# Reshaping a minibinder against agmatinase

Our target is a bacterial agmatinase: MISGYLLLVGHYIGIKGPLNSADDLDYAKEQGIELVTYARWKAEGFAPIQAVLDRIGSDGVYLSYDIDCIDPVFAPGTGTPSVGGFTSAEALELLRGLKGINLVGADVVEVMPERDVAGNTALLAAHIVFEIMALDAATL

We start from this 78-residue minibinder: MKRRRFLPFLGLPIEFEVDSDDDDAIDRYIDKFLDGLEQMLREAERAQDRDGSDETRARIRVLRQVINQLREFKAARQ

Folding the sequences together gives this model.
Amino acid sequence: MISGYLLLVGHYIGIKGPLNSADDLDYAKEQGIELVTYARWKAEGFAPIQAVLDRIGSDGVYLSYDIDCIDPVFAPGTGTPSVGGFTSAEALELLRGLKGINLVGADVVEVMPERDVAGNTALLAAHIVFEIMALDAATL
Amino acid sequence: MKRRRFLPFLGLPIEFEVDSDDDDAIDRYIDKFLDGLEQMLREAERAQDRDGSDETRARIRVLRQVINQLREFKAARQ
């Protein structure tokens, strides 16, 4: 199982949960979708992400953050937990690495409050929202 | 059934999707979300007391704006 990934398609950046199979990777490649897996990000750092951001340039970007990309130890409040996903520290670090994008909108999705434990997912989501706002250069 | 909520951040249309039909669970989630932001603000205020940097001042300003906007959003739900 591929744990967590960054999906870049045109003007859309999705931070998503794990891919289920190698067939999903083949489909993404066939459709021209750039995937930066968790394993690739850990091995190569931000270089592959930065290369895509440089190609996007100043074009407007919509950012979608799927909370289920984060290991349920850190973010239990989701309907589709991803064991082996991002740690909370990695989830925030990945966002900071998107510094410089022309952000025109964003969402944080897949939160299920009934599944949360001690408010841990809510707390992490607050940090995620703050980091998304920090991507907007006008606010910092 | 999923509920979509808009969280107004500094002029950006940011959506916060919560998968719940229990308004009390959603409200408790928003309260805990606010607690997190307020904790970040208190930490930044303590850092300001120690060094007073421009970065710390900017963080405080952003945190106050976000907290105020979310409080207004929560008030409008009632």

Every structure and outcome here is a computer prediction; none comes from a laboratory measurement.

## 1. S20G

We begin with S20G, which ranks lower than the starting design. In a binder loop, S20 rests against the target's P113 and hydrogen-bonds to its E114. With glycine, the binder cannot be placed reliably, perhaps because that bond is gone and the loop is more flexible.

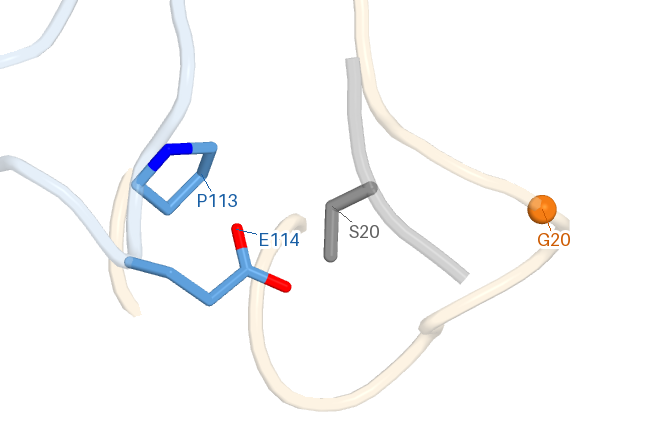
S20G is overlaid on the earlier pose near P113 and E114, with the old side chain gray, the new residue orange and target residues blue. Here and below, any dashes link polar atoms that lie close in one sampled model; the description keeps to bonds found in a majority of the models.

## 2. F9H+L12I

F9H+L12I leaves the ranking about level, so we keep the starting design. On the binder's first strand, F9 touches target V129 and M133, whereas the more polar histidine finds no lasting partner. On the second strand, isoleucine keeps leucine's contacts with target L103 and V104 and adds D136. Binder K2 loses its salt bridge to target E110. These effects may be small, or they may cancel.

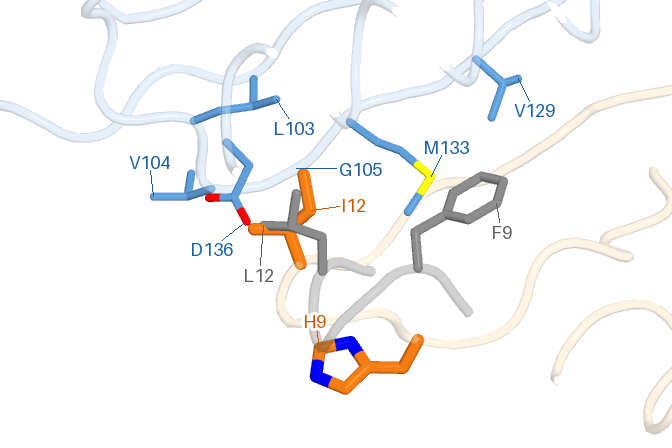
F9H+L12I appears with target L103, V104, V129, M133 and D136.

## 3. R59T

With R59T, the modelled interface deteriorates. R59, on the binder's second helix, lies against target F130. Arginine is charged, but its long side chain can also cover an aromatic ring. Threonine may be too short for that, though this candidate gives no dependable pose to check.

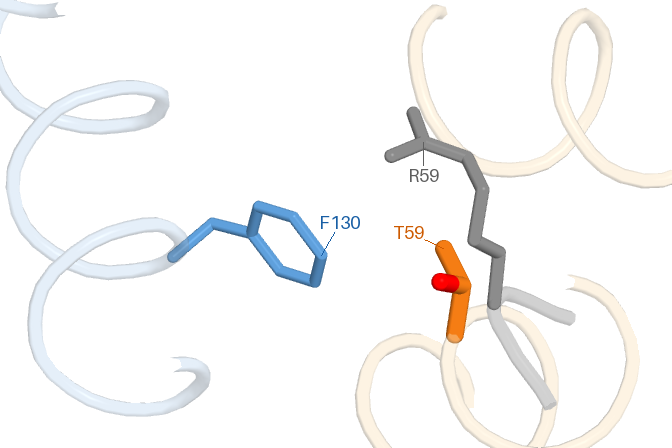
R59T is shown beside target F130.

## 4. E15I+E17K

E15I+E17K ranks far worse. Both glutamates sit on the binder's second strand, which forms backbone hydrogen bonds with target A106 and V108. They also lie near the target's acidic D107 and E110, so you might expect removing their negative charges to help. Instead the pose becomes uncertain, and the contacts do not tell us why.

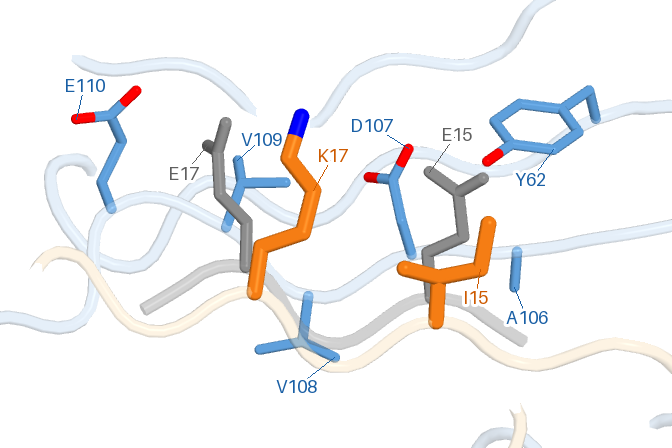
E15I+E17K faces target Y62 and the stretch from A106 to E110.

## 5. F16K+K32S

The candidate F16K+K32S ranks far lower. F16, on the binder's second strand, occupies a hydrophobic patch of target V108, V111, A125 and V129, while K32, on the first helix, touches target G119. No reliable pose remains. Burying a lysine in that patch is a plausible cause, but we cannot separate the two changes.

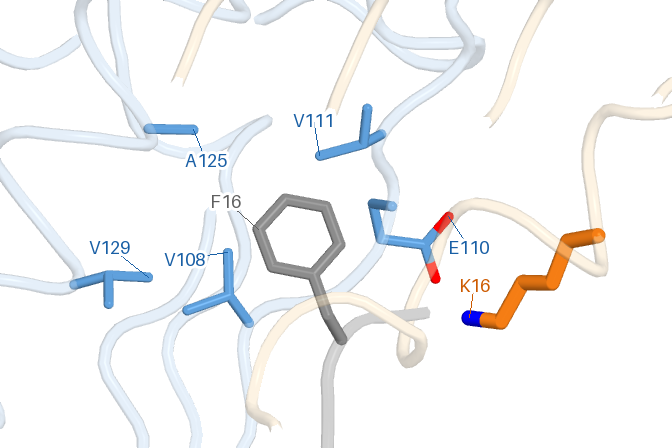
F16K is overlaid on the earlier pose among target V108, V111, A125 and V129.

## 6. R4M

R4M makes essentially no difference to the ranking and is not kept. On the binder's first strand, R4 only grazes target D107, and methionine makes no consistent contact. Binder K2, F9 and I14 lose their respective contacts with target E110, M133 and A106, which suggests that this pose can manage without them.

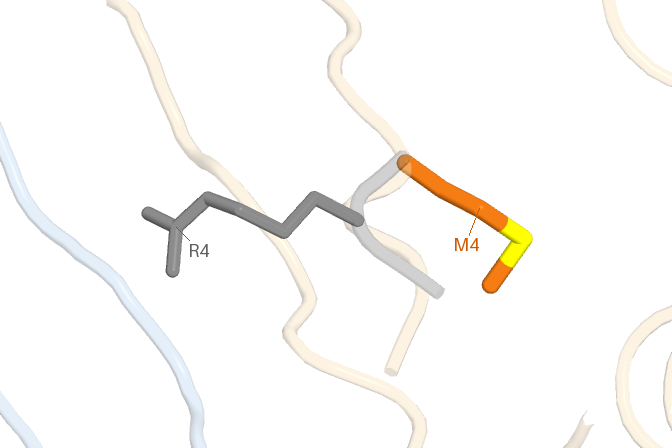
R4M is shown with the old binder overlaid on the new pose and no target residue near enough to draw.

## 7. F16Y

Now take F16Y: the modelled interface deteriorates sharply. Tyrosine adds only a hydroxyl to the ring that sits among target V108, V111, A125 and V129, yet the binder's placement becomes unreliable. The patch probably offers that polar group neither room nor a hydrogen-bond partner.

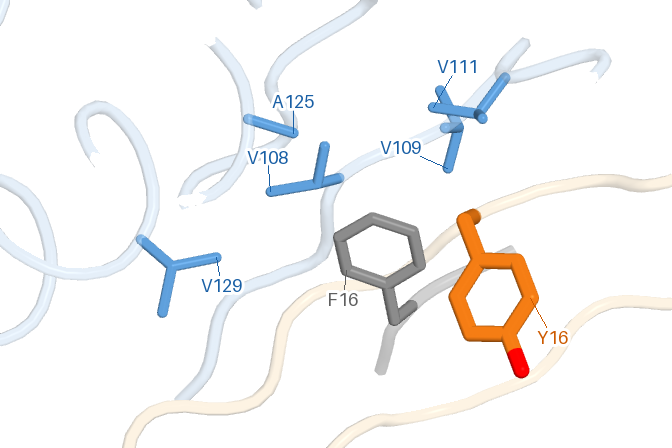
F16Y is overlaid on the earlier pose beside target V108, V111, A125 and V129.

## 8. F16V

F16V ranks higher and becomes the running best. Where phenylalanine presses into the hydrophobic patch, valine just brushes target V108 and V129. Binder E17 also no longer sits close to the like charge of target E110.

Why would less contact help? Valine is small, nonpolar and well suited to strands, so it may let the binder's strand settle more comfortably. That reading also fits the results with charged lysine and bulky tyrosine.

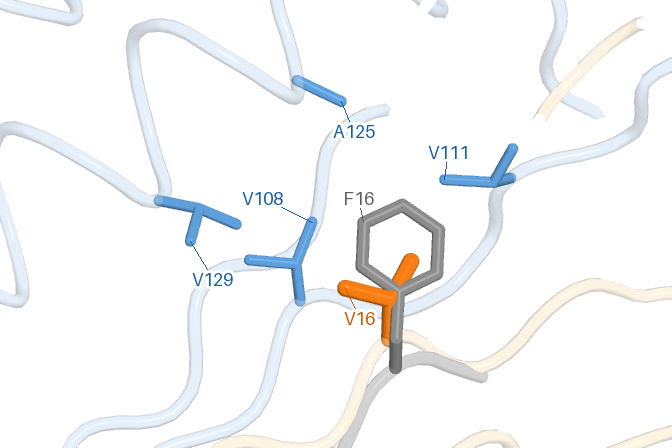
F16V is shown with target V108, V111, A125 and V129.

## 9. L12Y+Y29K

Adding L12Y+Y29K gives a candidate that ranks far below the running best. L12, on the binder's second strand, meets target L103 and V104, and Y29, on the first helix, covers target V111, P113 and A122. The new pose is uncertain. Tyrosine could crowd the first site, or lysine could be a poor substitute for a ring at the second.

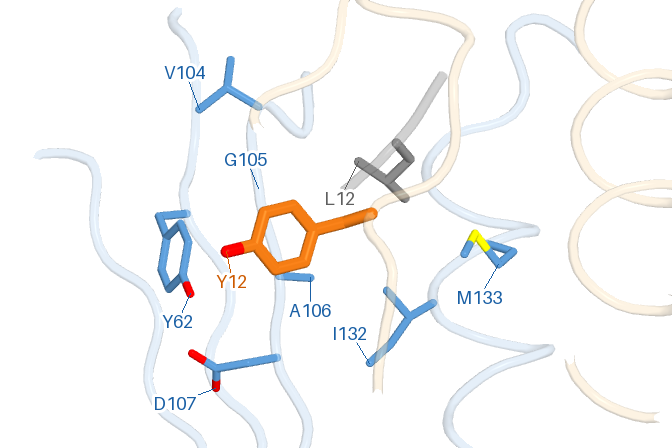
L12Y appears with target Y62, V104, A106, I132 and M133.

## 10. S20Q+L63F

With S20Q+L63F, the modelled interface deteriorates greatly. Binder S20 contacts target P113 and E114 from its loop, and L63, on the second helix, leans on target F130. Both replacements are larger, so crowding is possible, but we have no trustworthy pose and cannot single out either change.

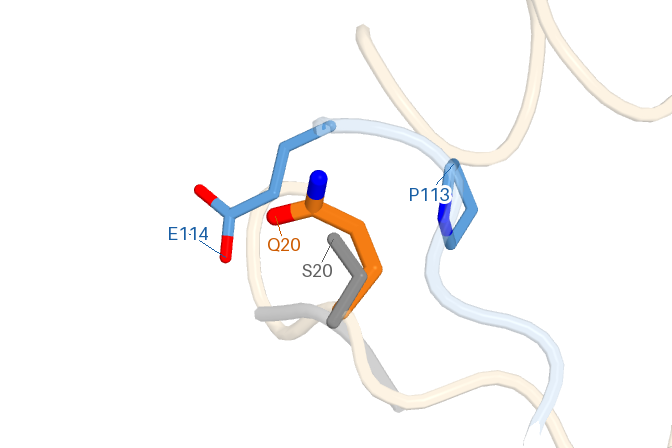
S20Q is shown near target P113 and E114.

## 11. K32F+V66M

K32F+V66M ranks far higher, and both changes join F16V in the running best. On the binder's first helix, K32 touches only target G119, whereas phenylalanine nestles among V111, P113, D116, T121, A122 and A125. On the second helix, methionine keeps valine's contact with target M133 and also reaches F130.

The pose shifts as well. Binder R4 gains a hydrogen bond to target Y62 and a salt bridge to D107, while binder P13 and E17 give up backbone bonds to the target strand. A ring filling a largely nonpolar hollow is an attractive explanation, but the credit belongs to the pair.

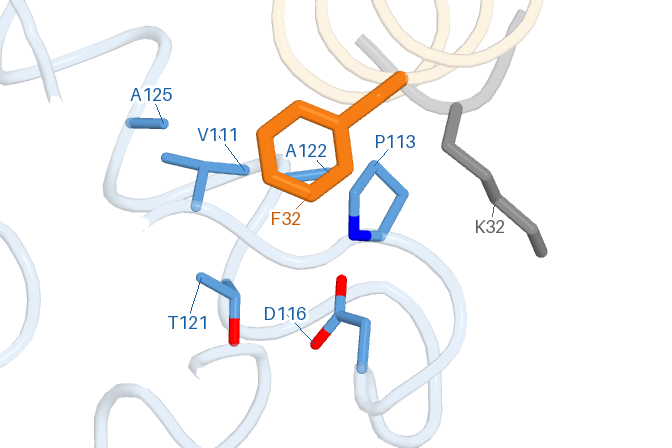
K32F is shown among target V111, P113, D116, T121, A122 and A125, with the old binder overlaid on the new pose.

## 12. D19L

D19L ranks worse than this new running best. In a binder loop, D19 lies near the like charge of target E114. Leucine removes that pairing, touches target E110 and M112, and makes a backbone hydrogen bond with V111. But the pose moves, breaking binder K2's salt bridge to target E110 and binder R4's hydrogen bond to target Y62. The local gains seem not to repay the shift.

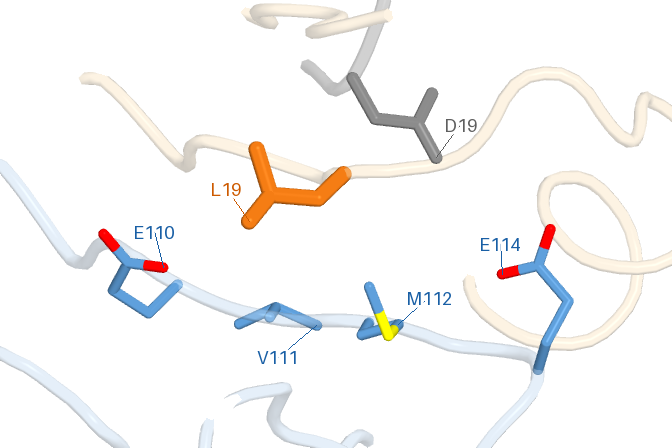
D19L appears with target E110, V111, M112 and E114.

## 13. Y29E

The modelled interface deteriorates with Y29E. From the binder's first helix, tyrosine lies against target V111 and P113 and hydrogen-bonds to the V111 backbone. Glutamate hardly reaches either residue, and binder F32 and R4 also lose contacts. A smaller, charged side chain probably cannot cover this nonpolar surface as the ring does.

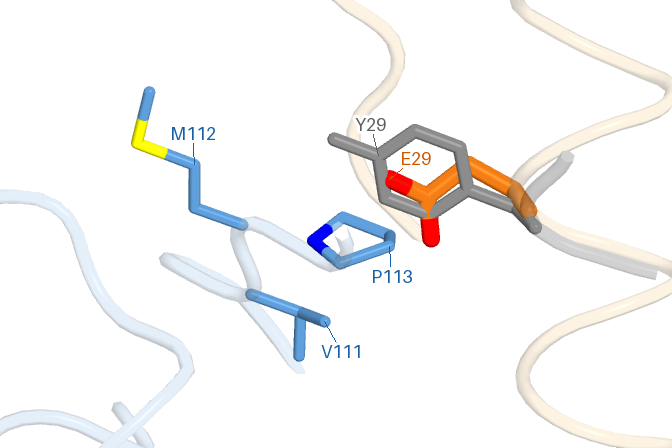
Y29E is shown beside target V111, M112 and P113.

## 14. V62I

V62I ranks about the same, so the running best stands. On the binder's second helix, both side chains touch target F130, and the longer isoleucine also reaches L140. The position appears to tolerate a little more hydrophobic bulk without profiting from it.

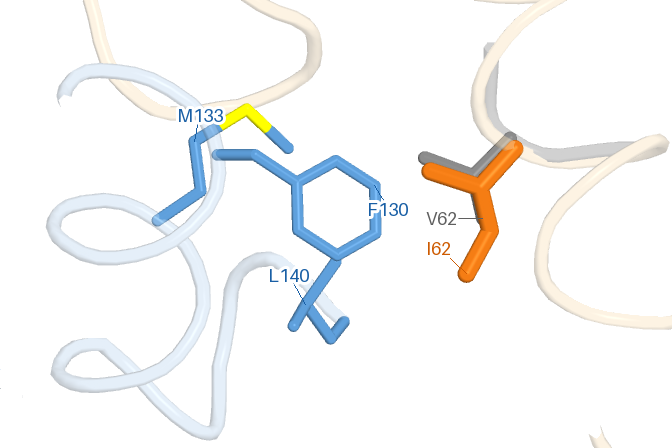
V62I appears with target F130, M133 and L140.

## 15. F9R+E15R

The candidate F9R+E15R ranks lower. On the binder's first strand, arginine gives up F9's contacts with target V129 and M133. On the second, R15 keeps the hydrogen bonds to target Y62, A106 and V108 and removes the like-charge pairing with D107, but forms no salt bridge there. The pose shifts, and binder K2 and R4 lose polar contacts. Either change could contribute.

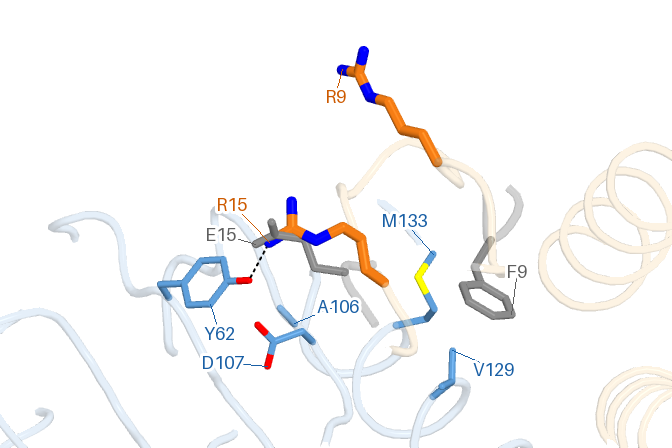
F9R+E15R is shown with target Y62, A106, D107, V129 and M133.

## 16. F32R+L63I

With F32R+L63I, the modelled interface deteriorates severely. On the binder's first helix, F32's broad contact gives way to an arginine that only skims target G119 and A122, and the pose shifts. On the second helix, isoleucine still meets target F130, as leucine does. Losing the ring is therefore the likelier cause, although it is not tested alone.

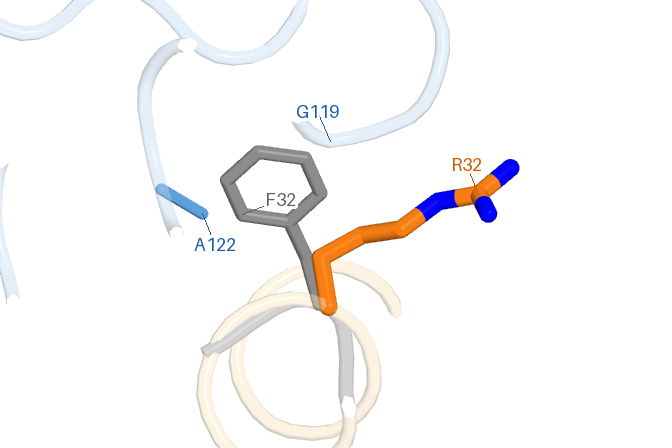
F32R is shown near target G119 and A122, with the old binder overlaid on the new pose.

## 17. L7F+E15R

L7F+E15R ranks worse. Position 7, on the binder's first strand, has no stable target contact with either side chain. R15 again preserves the second strand's hydrogen bonds but loses glutamate's contact with target D107, and binder R4 parts from target Y62 as the pose shifts. Perhaps a second arginine disturbs R4, though an indirect effect of L7F remains possible.

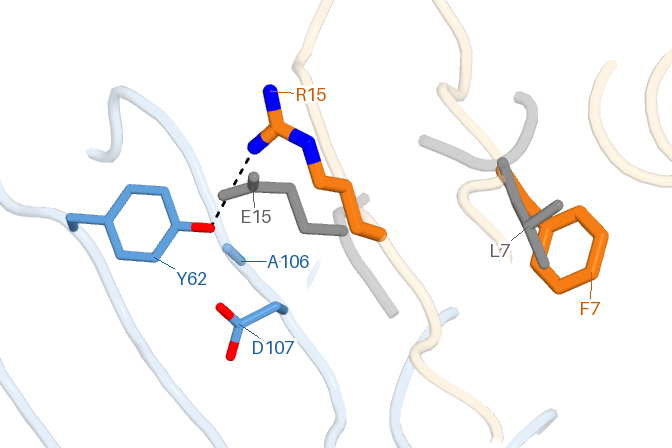
L7F+E15R appears with target Y62, A106 and D107.

## 18. F9R

On its own, F9R ranks far lower. The binder's first strand loses its ring against target V129 and M133, and binder R4 loses its links to target Y62 and D107. A charge seems poorly suited to the nonpolar surface that F9 covers. Notice that F9R+E15R deteriorates less, so E15R may soften the loss in that setting.

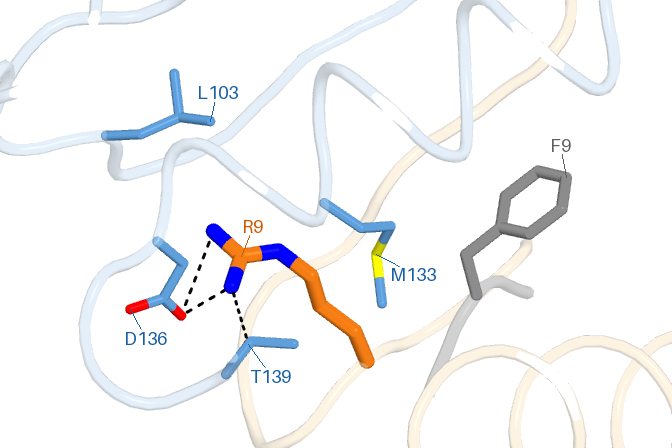
F9R is shown with target L103, M133, D136 and T139, with the old binder overlaid on the new pose.

## The overall best and what the predictions favor

The overall best is candidate 11, carrying F16V+K32F+V66M. It ranks far above the start, and its interface is predicted with confidence.

Here is its sequence: MKRRRFLPFLGLPIEVEVDSDDDDAIDRYIDFFLDGLEQMLREAERAQDRDGSDETRARIRVLRQMINQLREFKAARQ

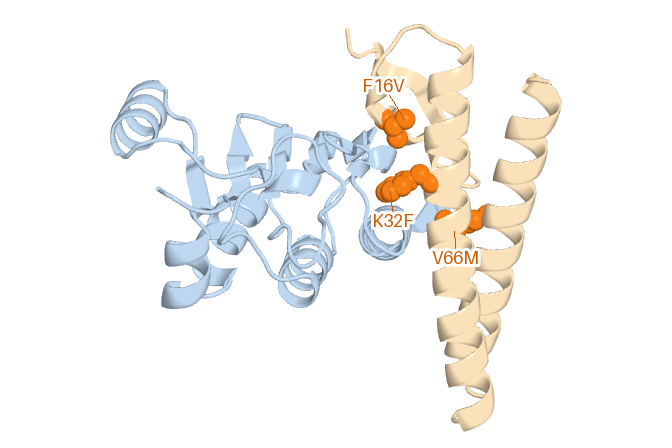
The final complex shows the target in pale blue and the binder in pale orange, with the side chains of F16V+K32F+V66M as orange spheres.

So what does this target want? The predictions favor nonpolar cover, sized to each site. On the binder's first helix, that means aromatic rings: Y29 against target V111 and P113, and F32 between those residues and A122 and A125. Around target F130 and M133, it means the hydrophobic side chains of binder M40, V62, L63 and M66, together with the long reach of R59. Binder F9 covers target V129 and M133, although histidine is tolerated there alongside L12I in the starting design.

Along the target's A106 to V108 strand, the favored design pairs backbone to backbone and has a small nonpolar residue at binder position 16. Binder E15 and R4 both hydrogen-bond to target Y62, and R4 supplies a positive partner for target D107.

The predictions argue against tyrosine at binder position 16, arginine at 9, glutamate at 29, glycine at 20 and threonine at 59. With less certainty, because the changes come in pairs, they also disfavor a positive charge at 16 or 32. Finally, they favor keeping the binder's acids at 15, 17 and 19: each sits near a target acid, yet every candidate that replaces one ranks lower.